Q: What is the target, and where does the binder sit on it?

A: It is a RelE/ParE family toxin from a type II toxin-antitoxin system of Hyphomicrobiales. A helical minibinder of 66 residues lies across a site made of helices, strands and a loop, with both hydrophobic and acidic side chains.

Q: Here is the target sequence: MPSRHVDKFVIVALMLDTRPISWVKGALKAFEAFPAAVQDEILDALTLAADGAMPTAAKPFKGVGGGVFEIAIRHRGDAYRSIYAVQIGEAIWVIDAFQKKSTSGIKTPQVDVDRIKERLKRVQEALR

And here is the starting binder: MTKKEKIVIKFILKAIIILKLIPDKEEREKYYRSSRKILLRAMNEVKSKEVNAFFFLFRRVYRELR

This is the structural model for those sequences.
Amino acid sequence: MPSRHVDKFVIVALMLDTRPISWVKGALKAFEAFPAAVQDEILDALTLAADGAMPTAAKPFKGVGGGVFEIAIRHRGDAYRSIYAVQIGEAIWVIDAFQKKSTSGIKTPQVDVDRIKERLKRVQEALR
Amino acid sequence: MTKKEKIVIKFILKAIIILKLIPDKEEREKYYRSSRKILLRAMNEVKSKEVNAFFFLFRRVYRELR
């Protein structure tokens, strides 16, 4: 039978060639309010993105320039979002996280888009 | 490797040991959730490839135990 145990040195060696994941403070705080299972799914997706892959749960986020993506997770009828950018410095930057209520409509509210734009601008300027 | 990186990695490795020692599924989940919160914040402060890799290991170990 195949072993489930994976040598910790092999796992660490494989991850050393990935970009670290950095969080805007407000994004981390909002993320921490999500159910634990949703947090795990988002972290798994971000790990793939840091390795240079496209997570199956991710799609481009339009209207804010290139290199910005949205992770979408459904959990018990609720929709959760995490917004990340891949072309800011040497890290994957998580810009935002929010829950999308089932009654909130189809498109992202403009206030959320504006927050994402402002946070993206601030991170880009801080890393110039 | 910096002192901050070594401190955080040491805590990650200890957290992995404790996860494996907790036999009750619900208590193991509670420990995982509080530890992950602290470690994610520490990872974001240190911003290190090495810490990120050990944090991934910690999460993988929990998934194999749950």
């Amino acid at each position: 039978m195949p072993s489930r145990h994976v040598d910790k040195f092999v796992i660490v060696a494989l991850m050393l060639d990935t970009r670290p994941i950095s969080w805007v403070k407000g994004a981390l705080k909002a993320f921490e309010a999500f159910p634990a299972a949703v947090q795990d799914e988002i972290l798994d997706a971000l790990t793939l993105a840091a390795d240079g892959a496209m997570p199956t749960a991710a799609k481009p986020f339009k209207g804010v320039g290139g290199g910005v993506f949205e992770i979408a997770i459904r959990h018990r009828g609720d929709a959760y979002r995490s917004i990340y950018a891949v072309q800011i410095g040497e890290a994957i930057w998580v810009i935002d996280a929010f829950q999308k209520k089932s009654t909130s409509g189809i498109k992202t509210p403009q206030v959320d888009v504006d927050r994402i734009k402002e946070r993206l601008k601030r991170v880009q300027e801080a890393l110039r | 490797m910096t002192k901050k990186e070594k401190i955080v990695i040491k805590f990650i490795l200890k957290a992995i040991i404790i996860l494996k020692l907790i036999p009750d599924k619900e208590e193991r989940e509670k420990y995982y959730r509080s530890s992950r919160k602290i470690l994610l914040r520490a990872m974001n402060e240190v911003k290190s490839k090495e810490v990120n890799a050990f944090f991934f290991l910690f999460r993988r170990v929990y998934r194999e135990l749950r």

What kind of evidence is there for its mutants?

A: All structures and binding changes here are computational predictions, not experimental observations. Each mutant is compared with the template, meaning the best design so far, and every substitution is in the binder.

Q: What do L40Y, M43W and L57I do together?

A: They are predicted to impair binding greatly. On binder helix 2, L40 rests against target W23, L28 and F31; tyrosine keeps only F31 of these and hydrogen-bonds to target E32. W43 gains packing on target I21, W23 and L43, while I57 on helix 3 trades target K8 and I11 for F9 and V12. The binder shifts, and its N44 loses target W23. The larger rings may crowd this surface.

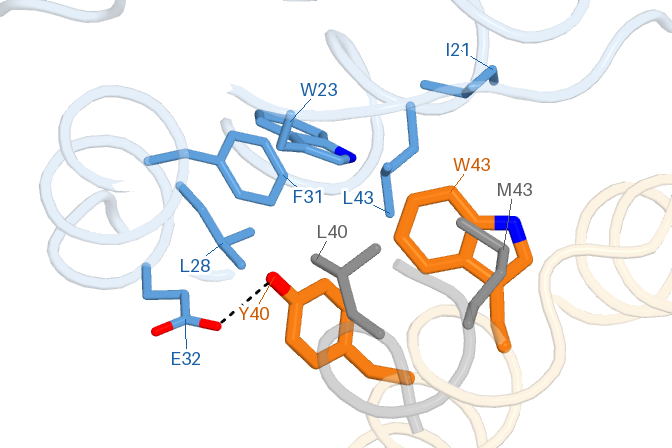
L40Y and M43W are shown near target W23, F31, E32 and L43, with old side chains gray, new ones orange and target residues blue. Throughout, dashed lines are the polar contacts of just the one model drawn; the discussion ignores those that don't recur across predictions.

Q: What about F11E with F56I?

A: This mutant is a better predicted binder and becomes the template. Position 11, on helix 1, has no lasting contact with the target in either form. On helix 3, I56 keeps the phenylalanine's contact with target T47 but gives up M15. Binder F54 moves from target V12 to A13, and binder V61 reaches target F9. A smaller side chain may let helix 3 settle differently, though neither substitution can be credited alone.

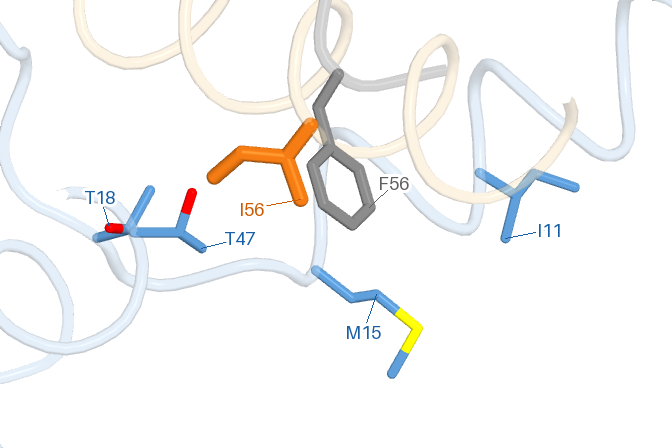
F56I is shown with target I11, M15, T18 and T47.

Q: How do K14Y and I16V fare?

A: The mutant scores about level with the template, which stays. Both positions are on helix 1. Neither residue at 14 engages the target steadily, and valine at 16 touches target F9 as isoleucine does, so the shorter hydrophobic side chain seems adequate.

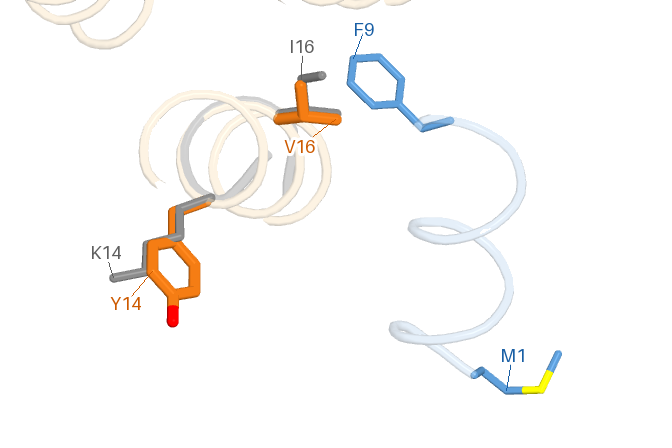
K14Y and I16V are shown with target M1 and F9.

Q: And Y32F?

A: It scores below the template. Either ring on helix 2 only grazes target D40, so the contacts do not explain the drop. The tyrosine hydroxyl may simply suit an acidic neighbor better than a bare ring does.

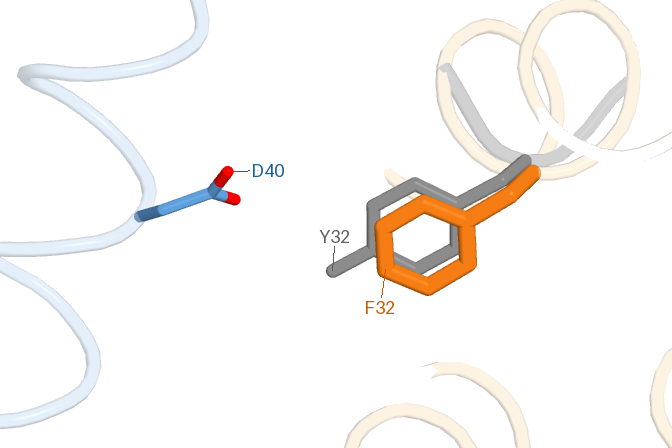
Y32F is shown beside target D40.

Q: What happens with K49F?

A: It gives a much poorer predicted binder. K49, on helix 3, brushes target loop residues L16, D17, T18 and P20, whereas phenylalanine presses against M15 and P20. The binder moves, losing the hydrogen bond from its N52 to the backbone of target R19, along with contacts made by its A53 and F54. The ring may gain its packing by pulling the helix out of place.

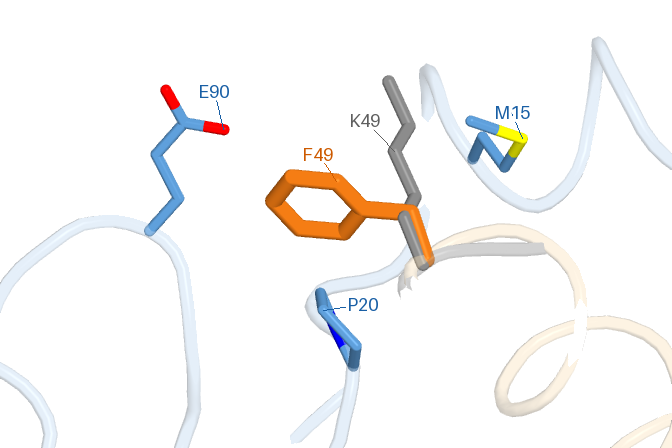
K49F is shown near target M15 and P20, with the old binder overlaid on the new pose.

Q: What about R41F and N44L?

A: The pair scores far below the template. On helix 2, R41 forms a salt bridge with target E32, and N44 hydrogen-bonds to the backbone of target W23. The mutant cannot be placed reliably, so its contacts are unknown. Neither hydrophobic side chain could make those polar bonds, which is a plausible cause.

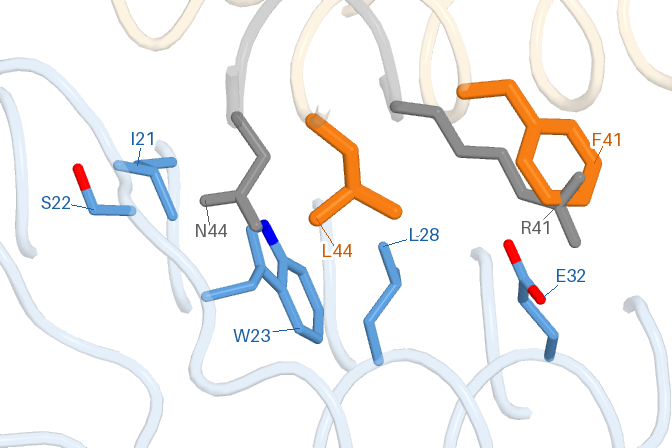
R41F and N44L are shown with target W23, L28 and E32.

Q: How does the combination of Y32W, K37E and N44D do?

A: It is predicted to impair binding severely, and leaves the binder's position uncertain. In the template, Y32 is near target D40, K37 lies against target E32, and N44 bonds to the target W23 backbone. Glutamate could repel E32, and aspartate lacks asparagine's hydrogen-bond donor, but the effects of these helix 2 substitutions cannot be separated.

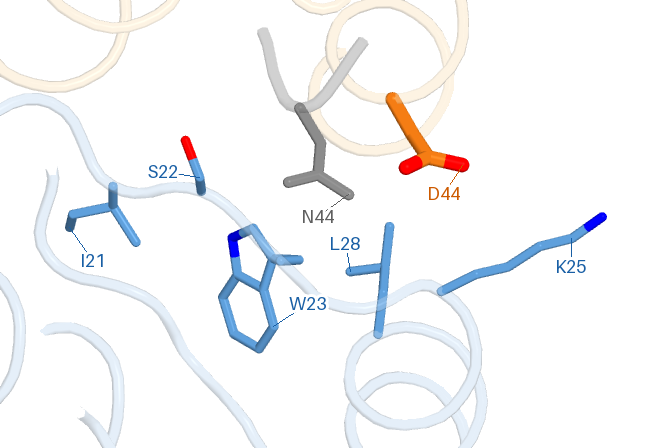
N44D is shown with target S22, W23, K25 and L28.

Q: What does R33N do?

A: It is predicted to improve binding and is carried forward. Arginine on helix 2 leans on target A36, which asparagine hardly reaches. Meanwhile binder Y32 gains packing on target D40, binder R59 forms a salt bridge with that aspartate, and binder I56 meets target L16. Removing the long side chain may give others better access to D40.

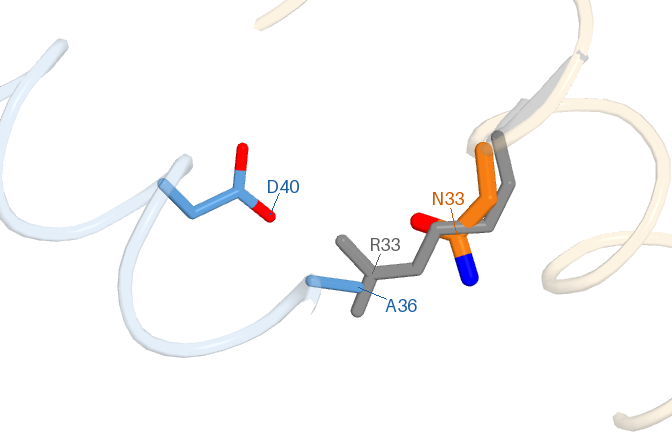
R33N is shown with target A36 and D40.

Q: And the same substitution a turn along, R36N?

A: That mutant scores far below the new template. R36 hydrogen-bonds to target Q39, lies along Q39 and L43, and forms a salt bridge with D40. Asparagine only skims Q39 and L43, and binder Y32 also loses its packing on target D40. Position 36 appears to need reach and positive charge.

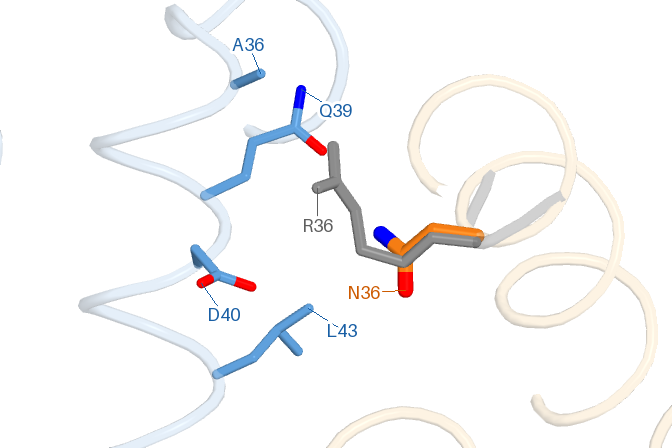
R36N is shown with target Q39, D40 and L43.

Q: What comes of K20Y with K49L?

A: The result is a poorer predicted binder. On helix 1, K20 touches target F9, while tyrosine finds no stable partner. L49 exchanges the lysine's salt bridge with target D17 for packing on M15, T18 and R19. Binder I16, A53 and F54 lose contacts too. Either substitution could be responsible.

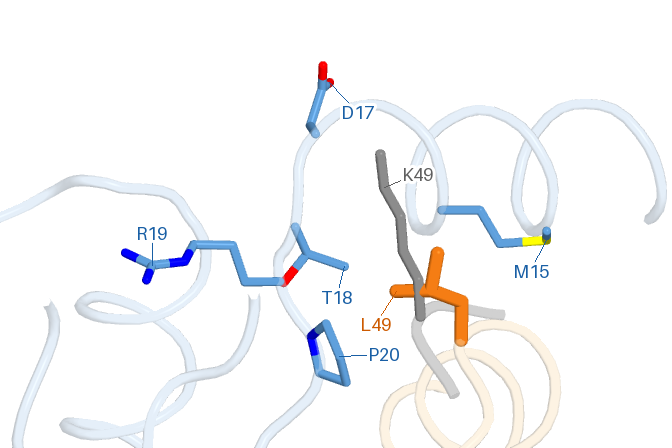
K49L is shown with target M15, D17, T18 and R19.

Q: How about Y32R?

A: It is predicted to impair binding. In this template, Y32 both hydrogen-bonds to target D40 and lies against it. Arginine replaces those contacts with a salt bridge. Taken with Y32F, this suggests that ring and hydroxyl together fit the spot better than either a plain ring or a complementary charge.

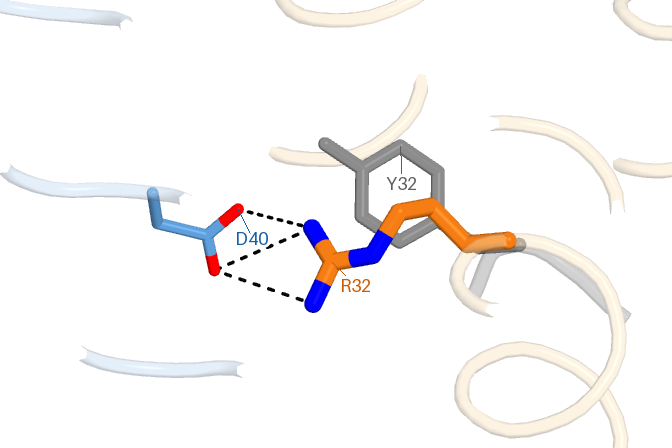
Y32R is shown beside target D40.

Q: What do E11W, N33E and I56L do?

A: Together they score below the template. Position 11 still has no regular partner, and E33 sits closer against target A36. L56 keeps target T47 but swaps L16 and T18 for M15. Binder A53 and F54 leave target A13 for M15 and V12, resembling the starting arrangement. That reversal may matter, though it cannot be assigned to one substitution.

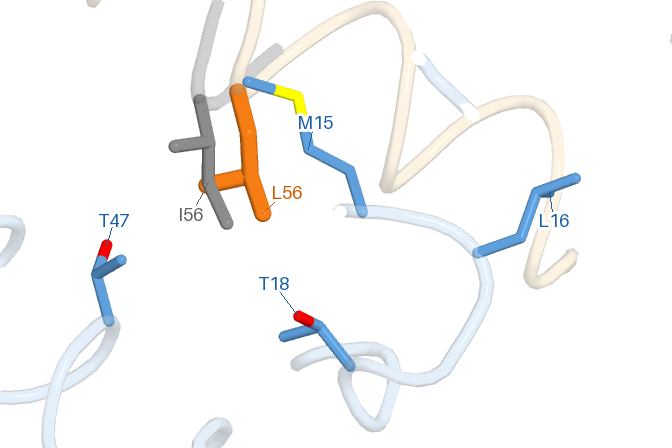
I56L is shown with target M15, L16, T18 and T47.

Q: And L40Y, R41K and F54Y?

A: This is a far poorer predicted binder, with no dependable placement on the target. In the template, L40 covers target W23, L28 and F31, R41 pairs with target E32, and F54 contacts target V10 and A13. Both mutants containing L40Y fall sharply, which casts suspicion on the tyrosine without isolating it.

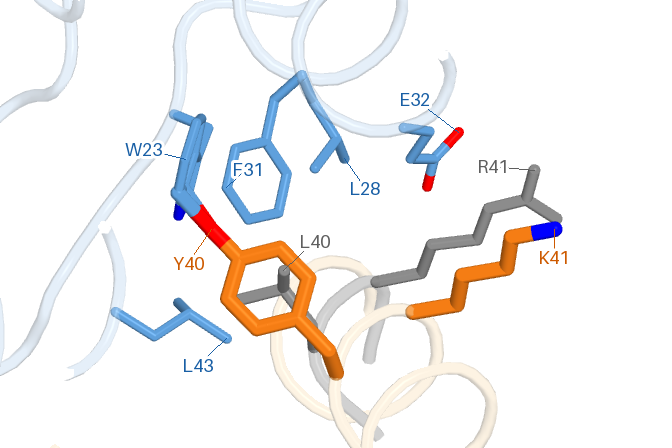
L40Y and R41K are shown with target W23, L28, F31 and E32.

Q: What does L40N do by itself?

A: It is predicted to impair binding greatly. Asparagine is close to leucine in size but polar, and it makes only glancing contact with target W23, L28, F31 and L43. The likely lesson is that this hydrophobic patch needs a nonpolar side chain seated against it.

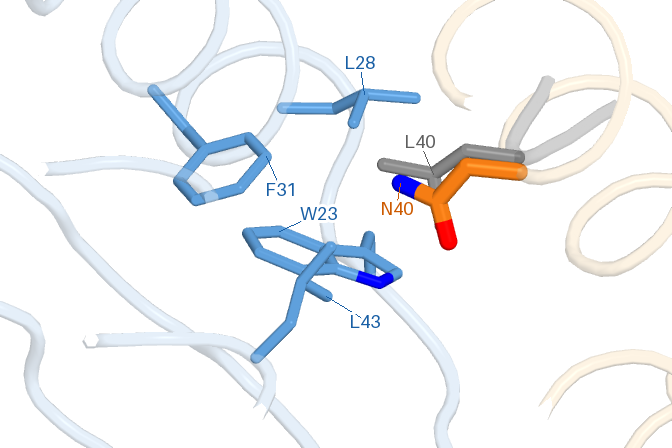
L40N is shown with target W23, L28, F31 and L43.

Q: What about R36E?

A: It scores far below the template, and no trustworthy bound arrangement emerges. Arginine's bonds to target Q39 and D40 rely on a positive hydrogen-bond donor. Glutamate offers neither property and would probably repel D40, in keeping with the cost of losing the charge in R36N.

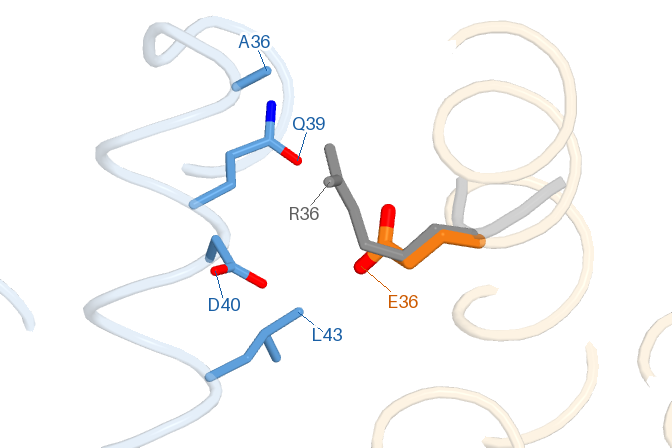
R36E is shown with target Q39, D40 and L43.

Q: How do M43E, N44Q and K49P fare?

A: They make a much poorer predicted binder. Position 43 remains at the fringe of target I21. Q44 keeps the bond to the target W23 backbone and adds one to I21, while P49 loses the salt bridge with target D17. The binder shifts, and its I16, R36 and A53 lose packing. Proline may disturb helix 3, or the longer glutamine may displace helix 2; an extra hydrogen bond evidently guarantees nothing.

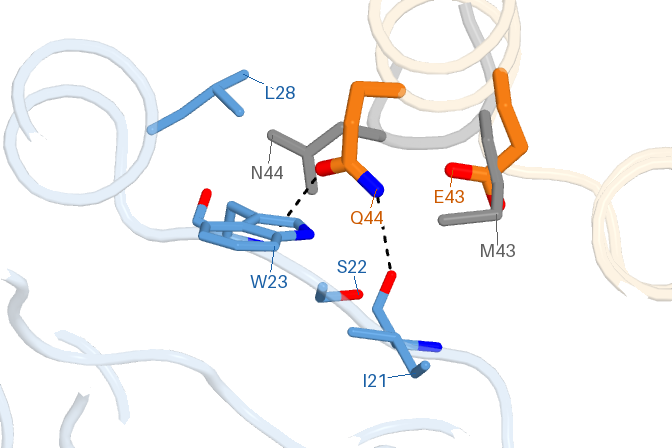
M43E and N44Q are shown with target I21, S22, W23 and L28.

Q: What happens with R36K, N52T and R63K?

A: This mutant scores above the template and replaces it. K36 preserves the contacts with target Q39, D40 and L43, and K63 on helix 3 preserves the salt bridge with target D44. T52 touches target P20 as asparagine does, and adds packing on I21 and a hydrogen bond to its backbone. Threonine is a plausible source of the gain, but no mutant tests it alone.

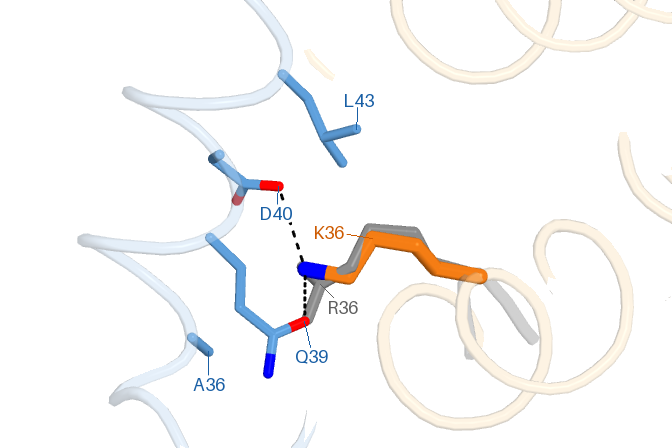
R36K is shown with target Q39, D40 and L43.

Q: And K49R, F54Y and F55L?

A: Predicted binding is essentially unchanged, so the template stays. R49 keeps target P20 and adds hydrogen bonds to the backbone of M15 and T18. Y54 moves from target V10 and A13 to I11, and L55 loses the phenylalanine's contact with target L43. Binder L40 also leaves its usual patch for target L43. The gains and losses may cancel.

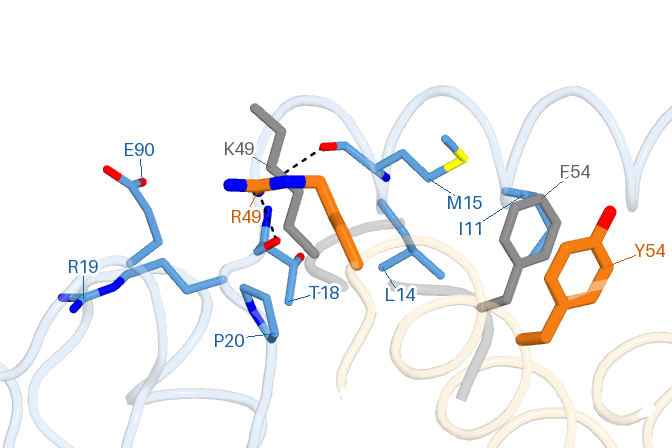
K49R and F54Y are shown with target I11, M15, T18 and P20.

Q: Which design is best overall?

A: The one carrying F11E, R33N, R36K, N52T, F56I and R63K. It scores far above the starting binder, and its interface is predicted with confidence.

Its sequence is: MTKKEKIVIKEILKAIIILKLIPDKEEREKYYNSSKKILLRAMNEVKSKEVTAFFILFRRVYKELR

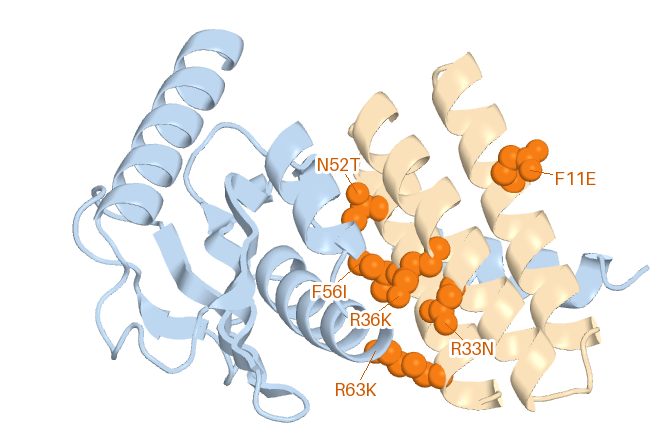
The final complex is shown with the target pale blue, the binder pale orange and the side chains that differ from the start as orange spheres.

Q: So what does this target want from a binder?

A: On helix 2, the predictions favor leucine at 40 against target W23, L28 and F31, a long positive side chain at 36 for target Q39 and D40, tyrosine at 32 beside that aspartate, and asparagine over arginine at 33. Single substitutions support each of these. Evidence from combined substitutions also favors keeping binder R41 opposite target E32 and binder N44 on the target W23 backbone.

On helix 3, the favored design has threonine at 52 on target P20 and I21, isoleucine at 56 on target T18 and T47, and positive residues at 59 and 63 facing target D44. Nonpolar residues at 53, 54 and 57, with 16 on helix 1, cover target F9, V10, A13 and L16. Lysine or arginine appears to suit position 49.

The predictions argue against a short neutral or acidic residue at 36, a polar or probably a bulky one at 40, and hydrophobic replacements at 49. They favor new contacts that leave the existing anchors in place.